Interviewer: How does a small protein grip a site made largely of loops, where charged side chains lie among nonpolar patches? The target is a bacterial Post-SET domain-containing protein, and the binder is an 82-residue minibinder.

Target: MQLASYRSPKTVVRQSRIVGRGLFATEPIVRDEIVCVKGGHLLDKTSLERLKAVVNDADMQIADDLFLAPTTAEEFESVMMFLNHSCEPNVGVQGQIAFVAMRDVAAGEELTLDYATIDHDAEPMPCRCGASTCRRLVTGRDWQLPALQRKYEGYFAWHLQRRMRIGQ

Starting binder: MSKLQKLMNDPKFREKLIEITDEFEKTKDEEKARKLYKKAKKEYLKAMKLEGEESEEEIEKSFEKLMRNFVKLEKGEPPRQI

A model of the two together, with the target as the first chain:
Amino acid sequence: MQLASYRSPKTVVRQSRIVGRGLFATEPIVRDEIVCVKGGHLLDKTSLERLKAVVNDADMQIADDLFLAPTTAEEFESVMMFLNHSCEPNVGVQGQIAFVAMRDVAAGEELTLDYATIDHDAEPMPCRCGASTCRRLVTGRDWQLPALQRKYEGYFAWHLQRRMRIGQ
Amino acid sequence: MSKLQKLMNDPKFREKLIEITDEFEKTKDEEKARKLYKKAKKEYLKAMKLEGEESEEEIEKSFEKLMRNFVKLEKGEPPRQI
């Protein structure tokens, strides 16, 4: 049984100016419209390490030791949302797994997410998104930055909102 | 990784690491690239000179992953996909 992610019919996957493939609007998308809902298998860290050779770096964290990911190469295309990281994104999180436009998005725009809104345990990665505010390195602790907490208020994944409330 | 993640939020450490890795990414001189890799590794390990949760081996693996992500990015491949 396939656990595919939802991608809005108003989107298409194609080559990105940021990196690799990305998700693009094919028609206007209004603020708070859902563009994706994340699917995949629910895995712990141990299971991810075991599957690393097959589906490397394709996981999304949803809680302290819980991740959504494909488990085979065949599932990859249907499980990925293809939302690239940008330090000036137009997509944010509602709840835990729903991804919405944070503003009106024109046809032709790439749909992007600041991974600070979903990550806690992610390893550092370089960023060349091209934004003037580019952080150059994106980490699993970027959600702790006060400027980002203000910038993305209401658009952080629930497990990060919980951490903000309890100071952890 | 928790100490490493706290350190990645240190502005001084972030700025230094970014400077070194920016030079590493831009250079086409193999000898300069090798020196910059060693310099970045030294700064990473120095910042992580820790008793406690992570061994030097674990920190080195973390650094190797970061540098592989730079290589992926240079090849036009995303470091990760969601």

Designer: It has to repay the cost of displacing water by matching shape and charge. Every structure and outcome here reflects a computed picture of the interface, with nothing measured in a lab. Each round is compared with the incumbent, the best design so far.

Interviewer: What comes of N9D+L66A?

Designer: The calculation is indifferent. Position 9, in helix 1, gives up only marginal contacts. In helix 4, L66 rests against target P124, which the shorter alanine just grazes. New contacts elsewhere may compensate. The starting design stays.

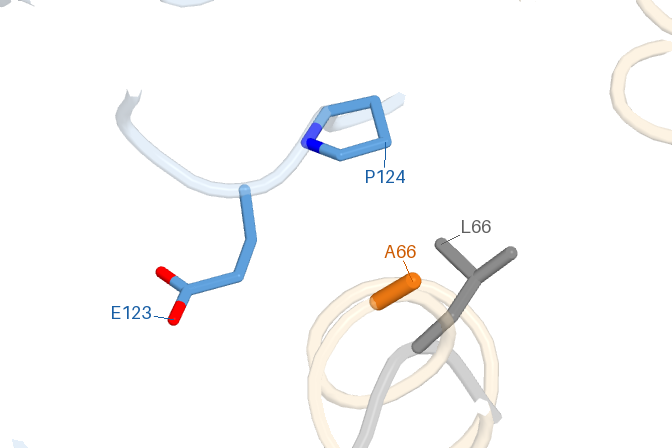
L66A near target E123 and P124, with the old binder laid onto the new pose, the old side chain gray, the new orange and target residues blue. The close-ups each come from a single predicted structure, whose polar contacts are dashed; the text follows the consensus of the predictions, so the two can differ.

Interviewer: And E25W+N69V+R80F?

Designer: It is strongly disfavored, with no reliable binding pose. Aromatic rings cannot replace the salt bridges from helix 2's E25 to target R128 and from the tail loop's R80 to target D119. Helix 4's N69, against target P126, changes too, so the cause is unresolved.

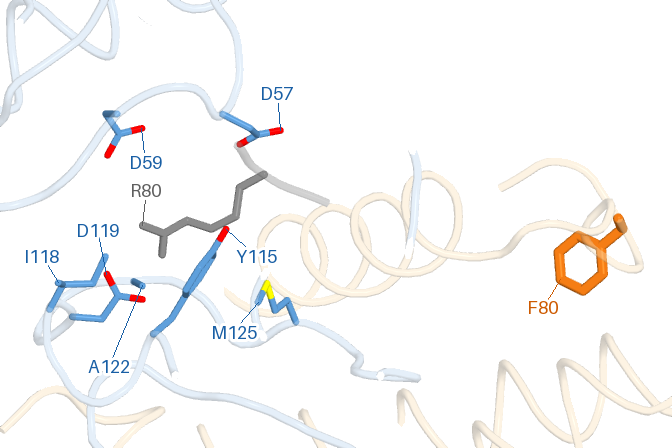
R80F laid onto the earlier pose, near target Y115, D119 and M125.

Interviewer: What about D22E+F70A+R80K?

Designer: It is predicted to impair binding. Lysine preserves the bridge to target D119. However, position 22 in helix 2 now pairs only with target R136, losing R128, and removing the F70 ring from helix 4 leaves little contact there with target P126.

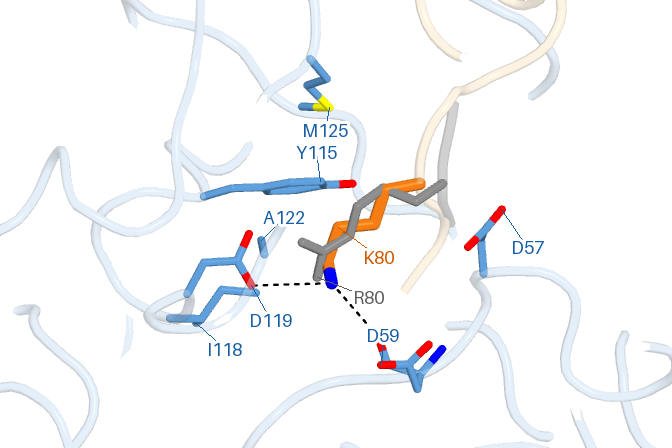
R80K beside target D59, Y115 and D119.

Interviewer: How does D22E+K72V fare?

Designer: The calculation disfavors it heavily and cannot place the binder with confidence. K72, in helix 4, pairs with target D57 in the incumbent. Valine has no charge to offer, which may contribute.

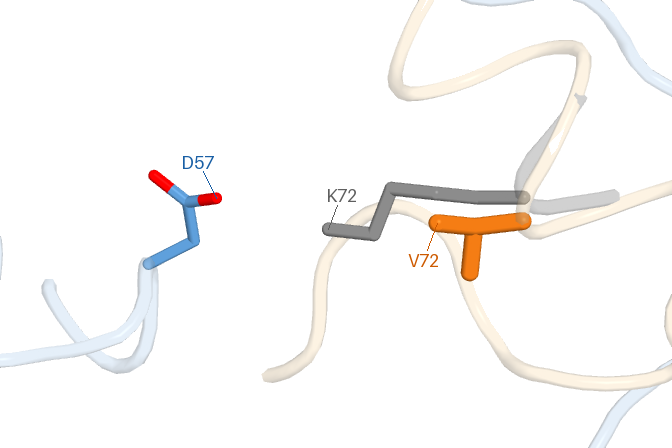
K72V near target D57.

Interviewer: And Q5R+K65R+L66I?

Designer: Predicted binding is essentially unchanged, so the incumbent stays. Position 5 in helix 1 still lies against target R141, and isoleucine still covers target P124. Position 65, in helix 4, trades a salt bridge with target D57 for one with E123.

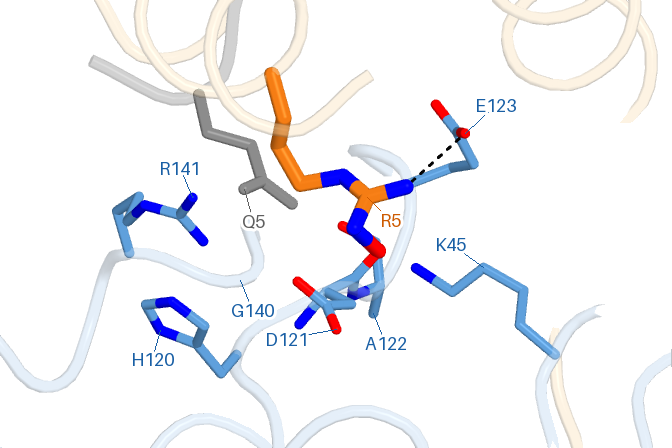
Q5R near target G140 and R141.

Interviewer: What does L17Y+F70Y+P79N do?

Designer: The calculation disfavors it. Position 17 in helix 2 loses a faint contact with target L137, while Y70 and the tail's N79 keep their predecessors' partners. Those contacts explain little, though binder K65 and K72 both lose their bridges to target D57.

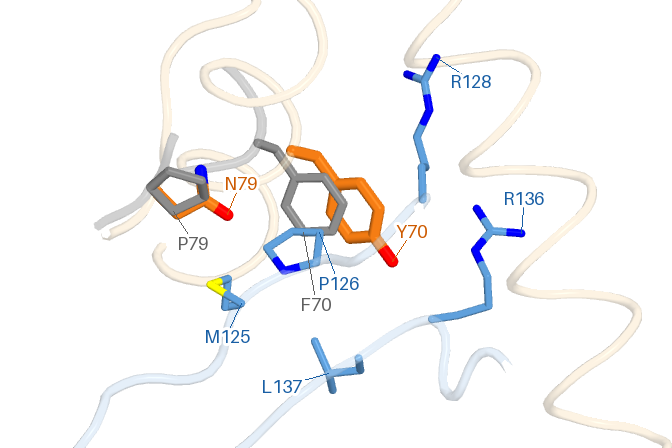
P79N and F70Y around target M125 and P126.

Interviewer: What about R14P+E25A+G76Y?

Designer: Binding is predicted to suffer. The loop tyrosine adds contacts along target S16 to V19, but helix 2 loses R14's hydrogen bond to the target L137 backbone and E25's bridge to target R128. Proline may also strain that helix.

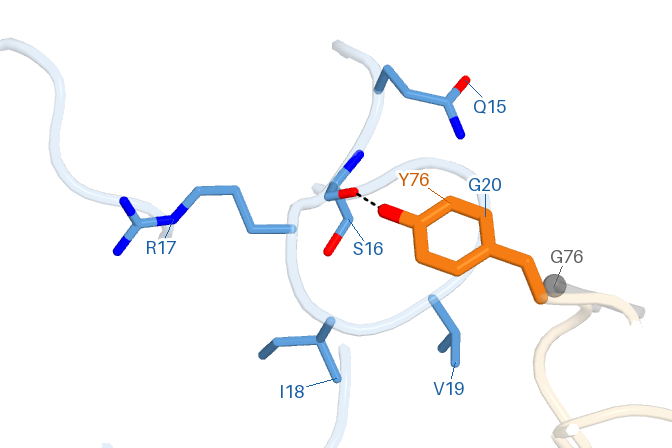
G76Y alongside target S16 through G20.

Interviewer: And Q5N+P78D?

Designer: This pair is disfavored, and its pose is uncertain. Asparagine has less reach toward target R141, and aspartate puts a charge where the tail's P78 meets nonpolar target V19. Either could matter.

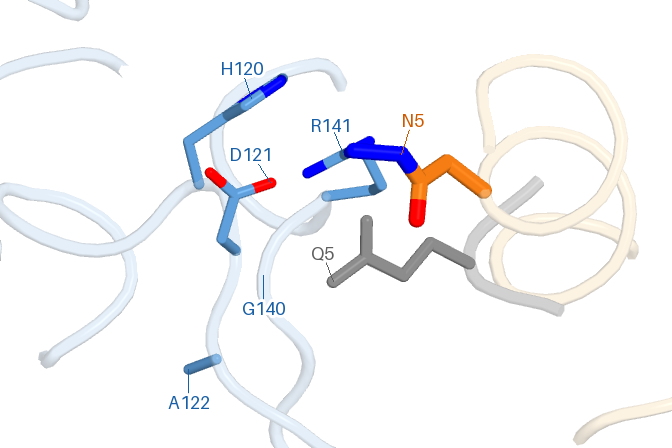
Q5N near target G140 and R141.

Interviewer: How about D22E+K72N+E77L?

Designer: It is predicted to impair binding. E22 again bridges only to target R136, and N72 loses target D57. The loop leucine, like the glutamate before it, merely brushes target V19, apparently offering little in return.

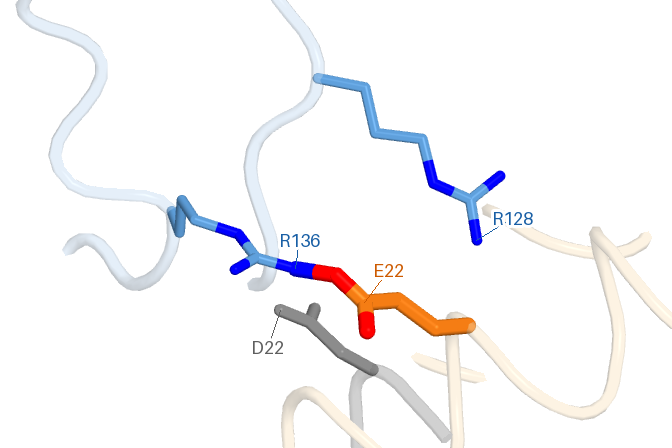
D22E with target R128 and R136.

Interviewer: What happens with N69T+L73D?

Designer: It is sharply disfavored, leaving no dependable pose. Both original helix 4 residues lie against target P126, and L73 also meets target V19 and R128. Burying aspartate there is probably costly, and threonine suits helices poorly.

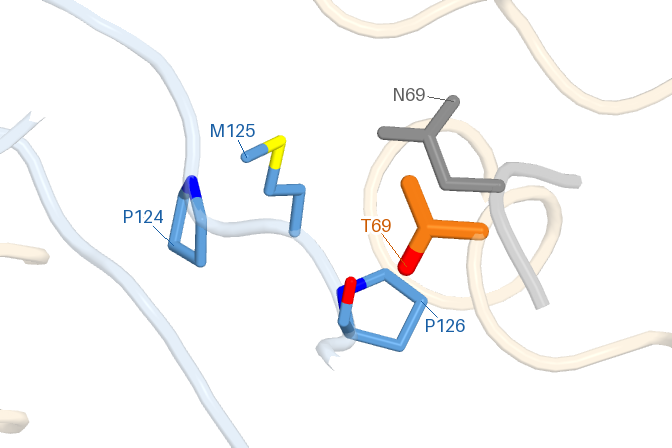
N69T laid onto the earlier pose, by target P124, M125 and P126.

Interviewer: And Q5N+N69I+P78I?

Designer: The predicted impairment is large. The original residues touch target R141, P126 and V19 respectively, but the variant cannot be placed reliably. Valine, threonine and isoleucine at 69 all accompany large setbacks, suggesting that branching near the backbone fits badly, although none appears alone.

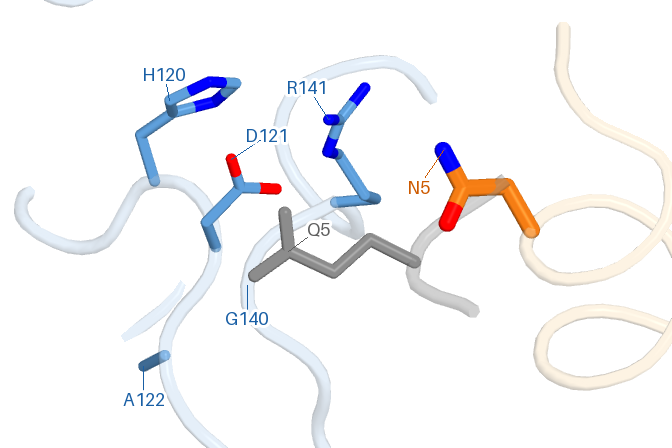
Q5N near target A122 and R141.

Interviewer: What of K65Y+Q81T?

Designer: The calculation disfavors it, and the binder docks differently. K65's salt bridge and the tail's Q81 backbone hydrogen bond, both to target D57, disappear. Tyrosine instead meets target Q94 and G95, and threonine meets target I34.

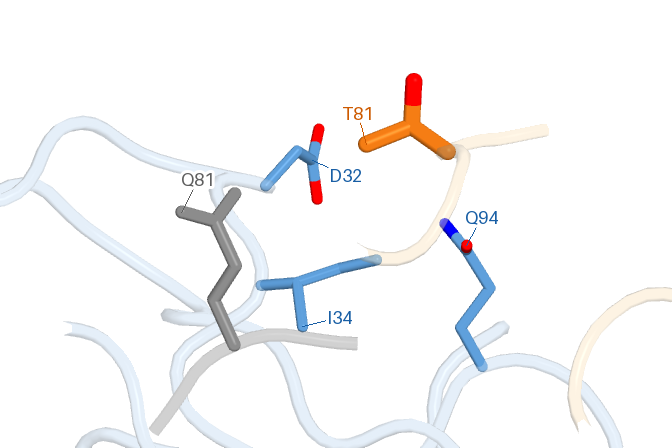
Q81T near target D32, I34 and Q94, with the old binder laid onto the new pose.

Interviewer: How does Q5D+T21H fare?

Designer: It is predicted to improve binding and becomes the incumbent. Aspartate keeps glutamine's contact with target R141 and adds a salt bridge. In helix 2, histidine reaches target P126 and R128, where threonine has no steady partner. Both charge pairing and added reach plausibly help.

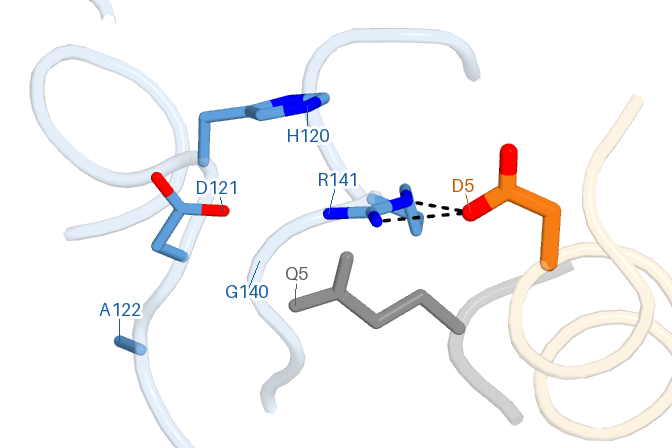
Q5D beside target G140 and R141.

Interviewer: On that background, what about E19K+P78K?

Designer: It is disfavored. Position 19, in helix 2, has no steady contact either way. K78 exchanges proline's fit against target V19 and G20 for a bridge to target D57, while binder K72 loses its own, suggesting competition.

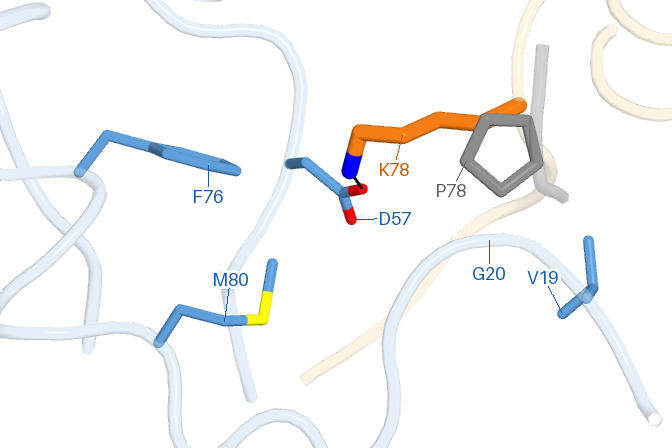
P78K with target V19, G20 and D57.

Interviewer: And E15K+P78K?

Designer: This too is predicted to impair binding. Position 15 in helix 2 stays off the interface. Here K78 keeps target V19 and G20 and adds hydrogen bonds to target R21 and N84. Those gains don't explain the result; perhaps the tail needs proline's rigidity.

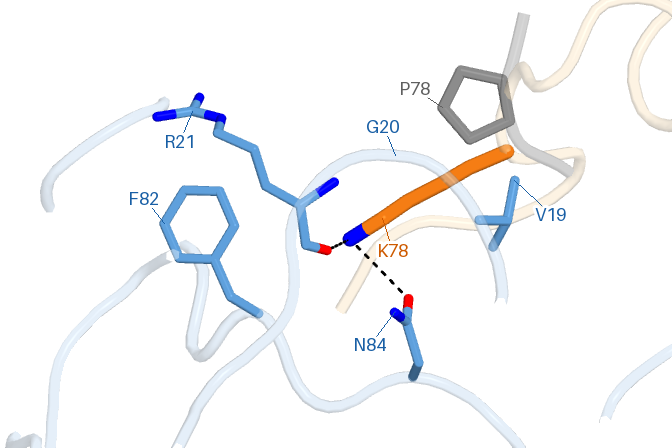
P78K among target V19, R21 and N84.

Interviewer: What does L73F+P78F do?

Designer: The calculation disfavors it. Both rings broaden contact, F73 adding target R128 and F78 reaching target N84, H85, Y115 and M125. Losing proline, or binder R68's bridge to target E123, may outweigh that.

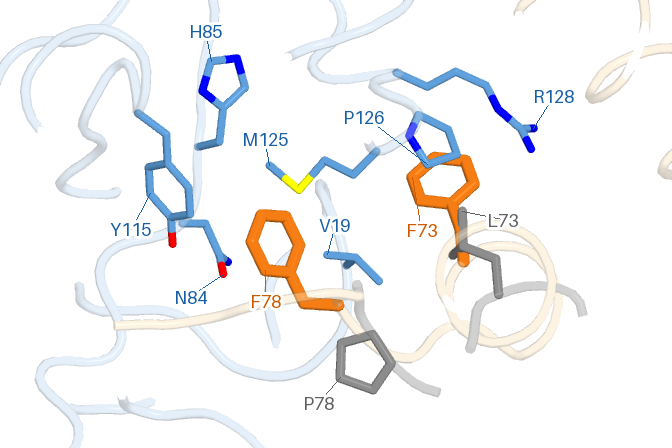
P78F and L73F near target V19, Y115, P126 and R128.

Interviewer: How about D22E+N69D?

Designer: Predicted binding is impaired. E22 keeps the bridge to target R136. D69 settles against target P126, but aspartate cannot donate asparagine's hydrogen bonds to the target backbone at E123 and P124, a plausible cost. Binder H21 also loses its packing.

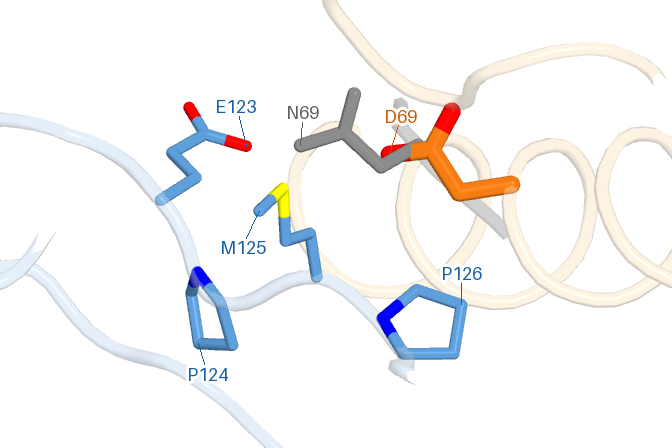
N69D beside target E123 through P126.

Interviewer: And M8S+E25R+K65R?

Designer: It is strongly favored and becomes the incumbent. In helix 1, serine touches target R141 where methionine lay against target P124. R65 turns a glancing contact with target E123 into packing and a salt bridge. R25 stays against target R128 but replaces a salt bridge with like charges, which hardly explains a gain. Binder M1 and D5 also engage target Q144, so helix 1 may sit better. No single mutation can take the credit.

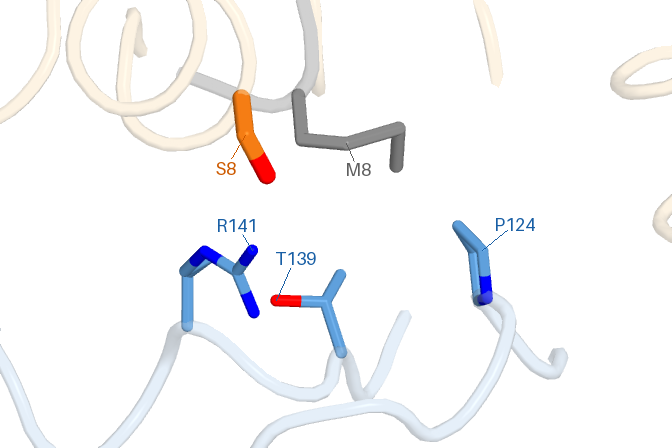
M8S near target P124, T139 and R141.

Interviewer: Which design is best overall?

Designer: The one carrying Q5D+M8S+T21H+E25R+K65R. It is predicted to bind far better than the start, with a confidently modelled interface.

Final binder: MSKLDKLSNDPKFREKLIEIHDEFRKTKDEEKARKLYKKAKKEYLKAMKLEGEESEEEIEKSFERLMRNFVKLEKGEPPRQI

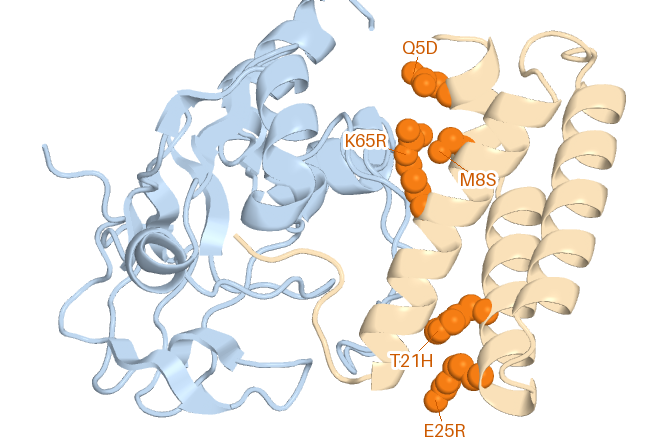
The final complex, with the target pale blue, the binder pale orange and side chains changed from the start as orange spheres.

Interviewer: What does this target want from a binder?

Designer: The predictions favor an acid at binder position 5 facing target R141, a small residue at 8, histidine at 21 against target P126, and arginine at 65 facing target E123. Arginine at 25 accompanies these without an evident benefit of its own.

They also favor keeping D22 and K72 for target R136 and D57, N69's amide for the target backbone, and nonpolar F70 and L73 over target P126. In the tail, they favor proline at 78 and a positive charge at 80 for target D119. Binder Q81 and I82 pair with the target backbone, and I82, never mutated, sits among nonpolar side chains.

They disfavor designs with branching near the backbone at 69, an acid at 73, or any tested replacement for P78, even one that adds contacts. Because the mutations come in groups, each preference remains an inference.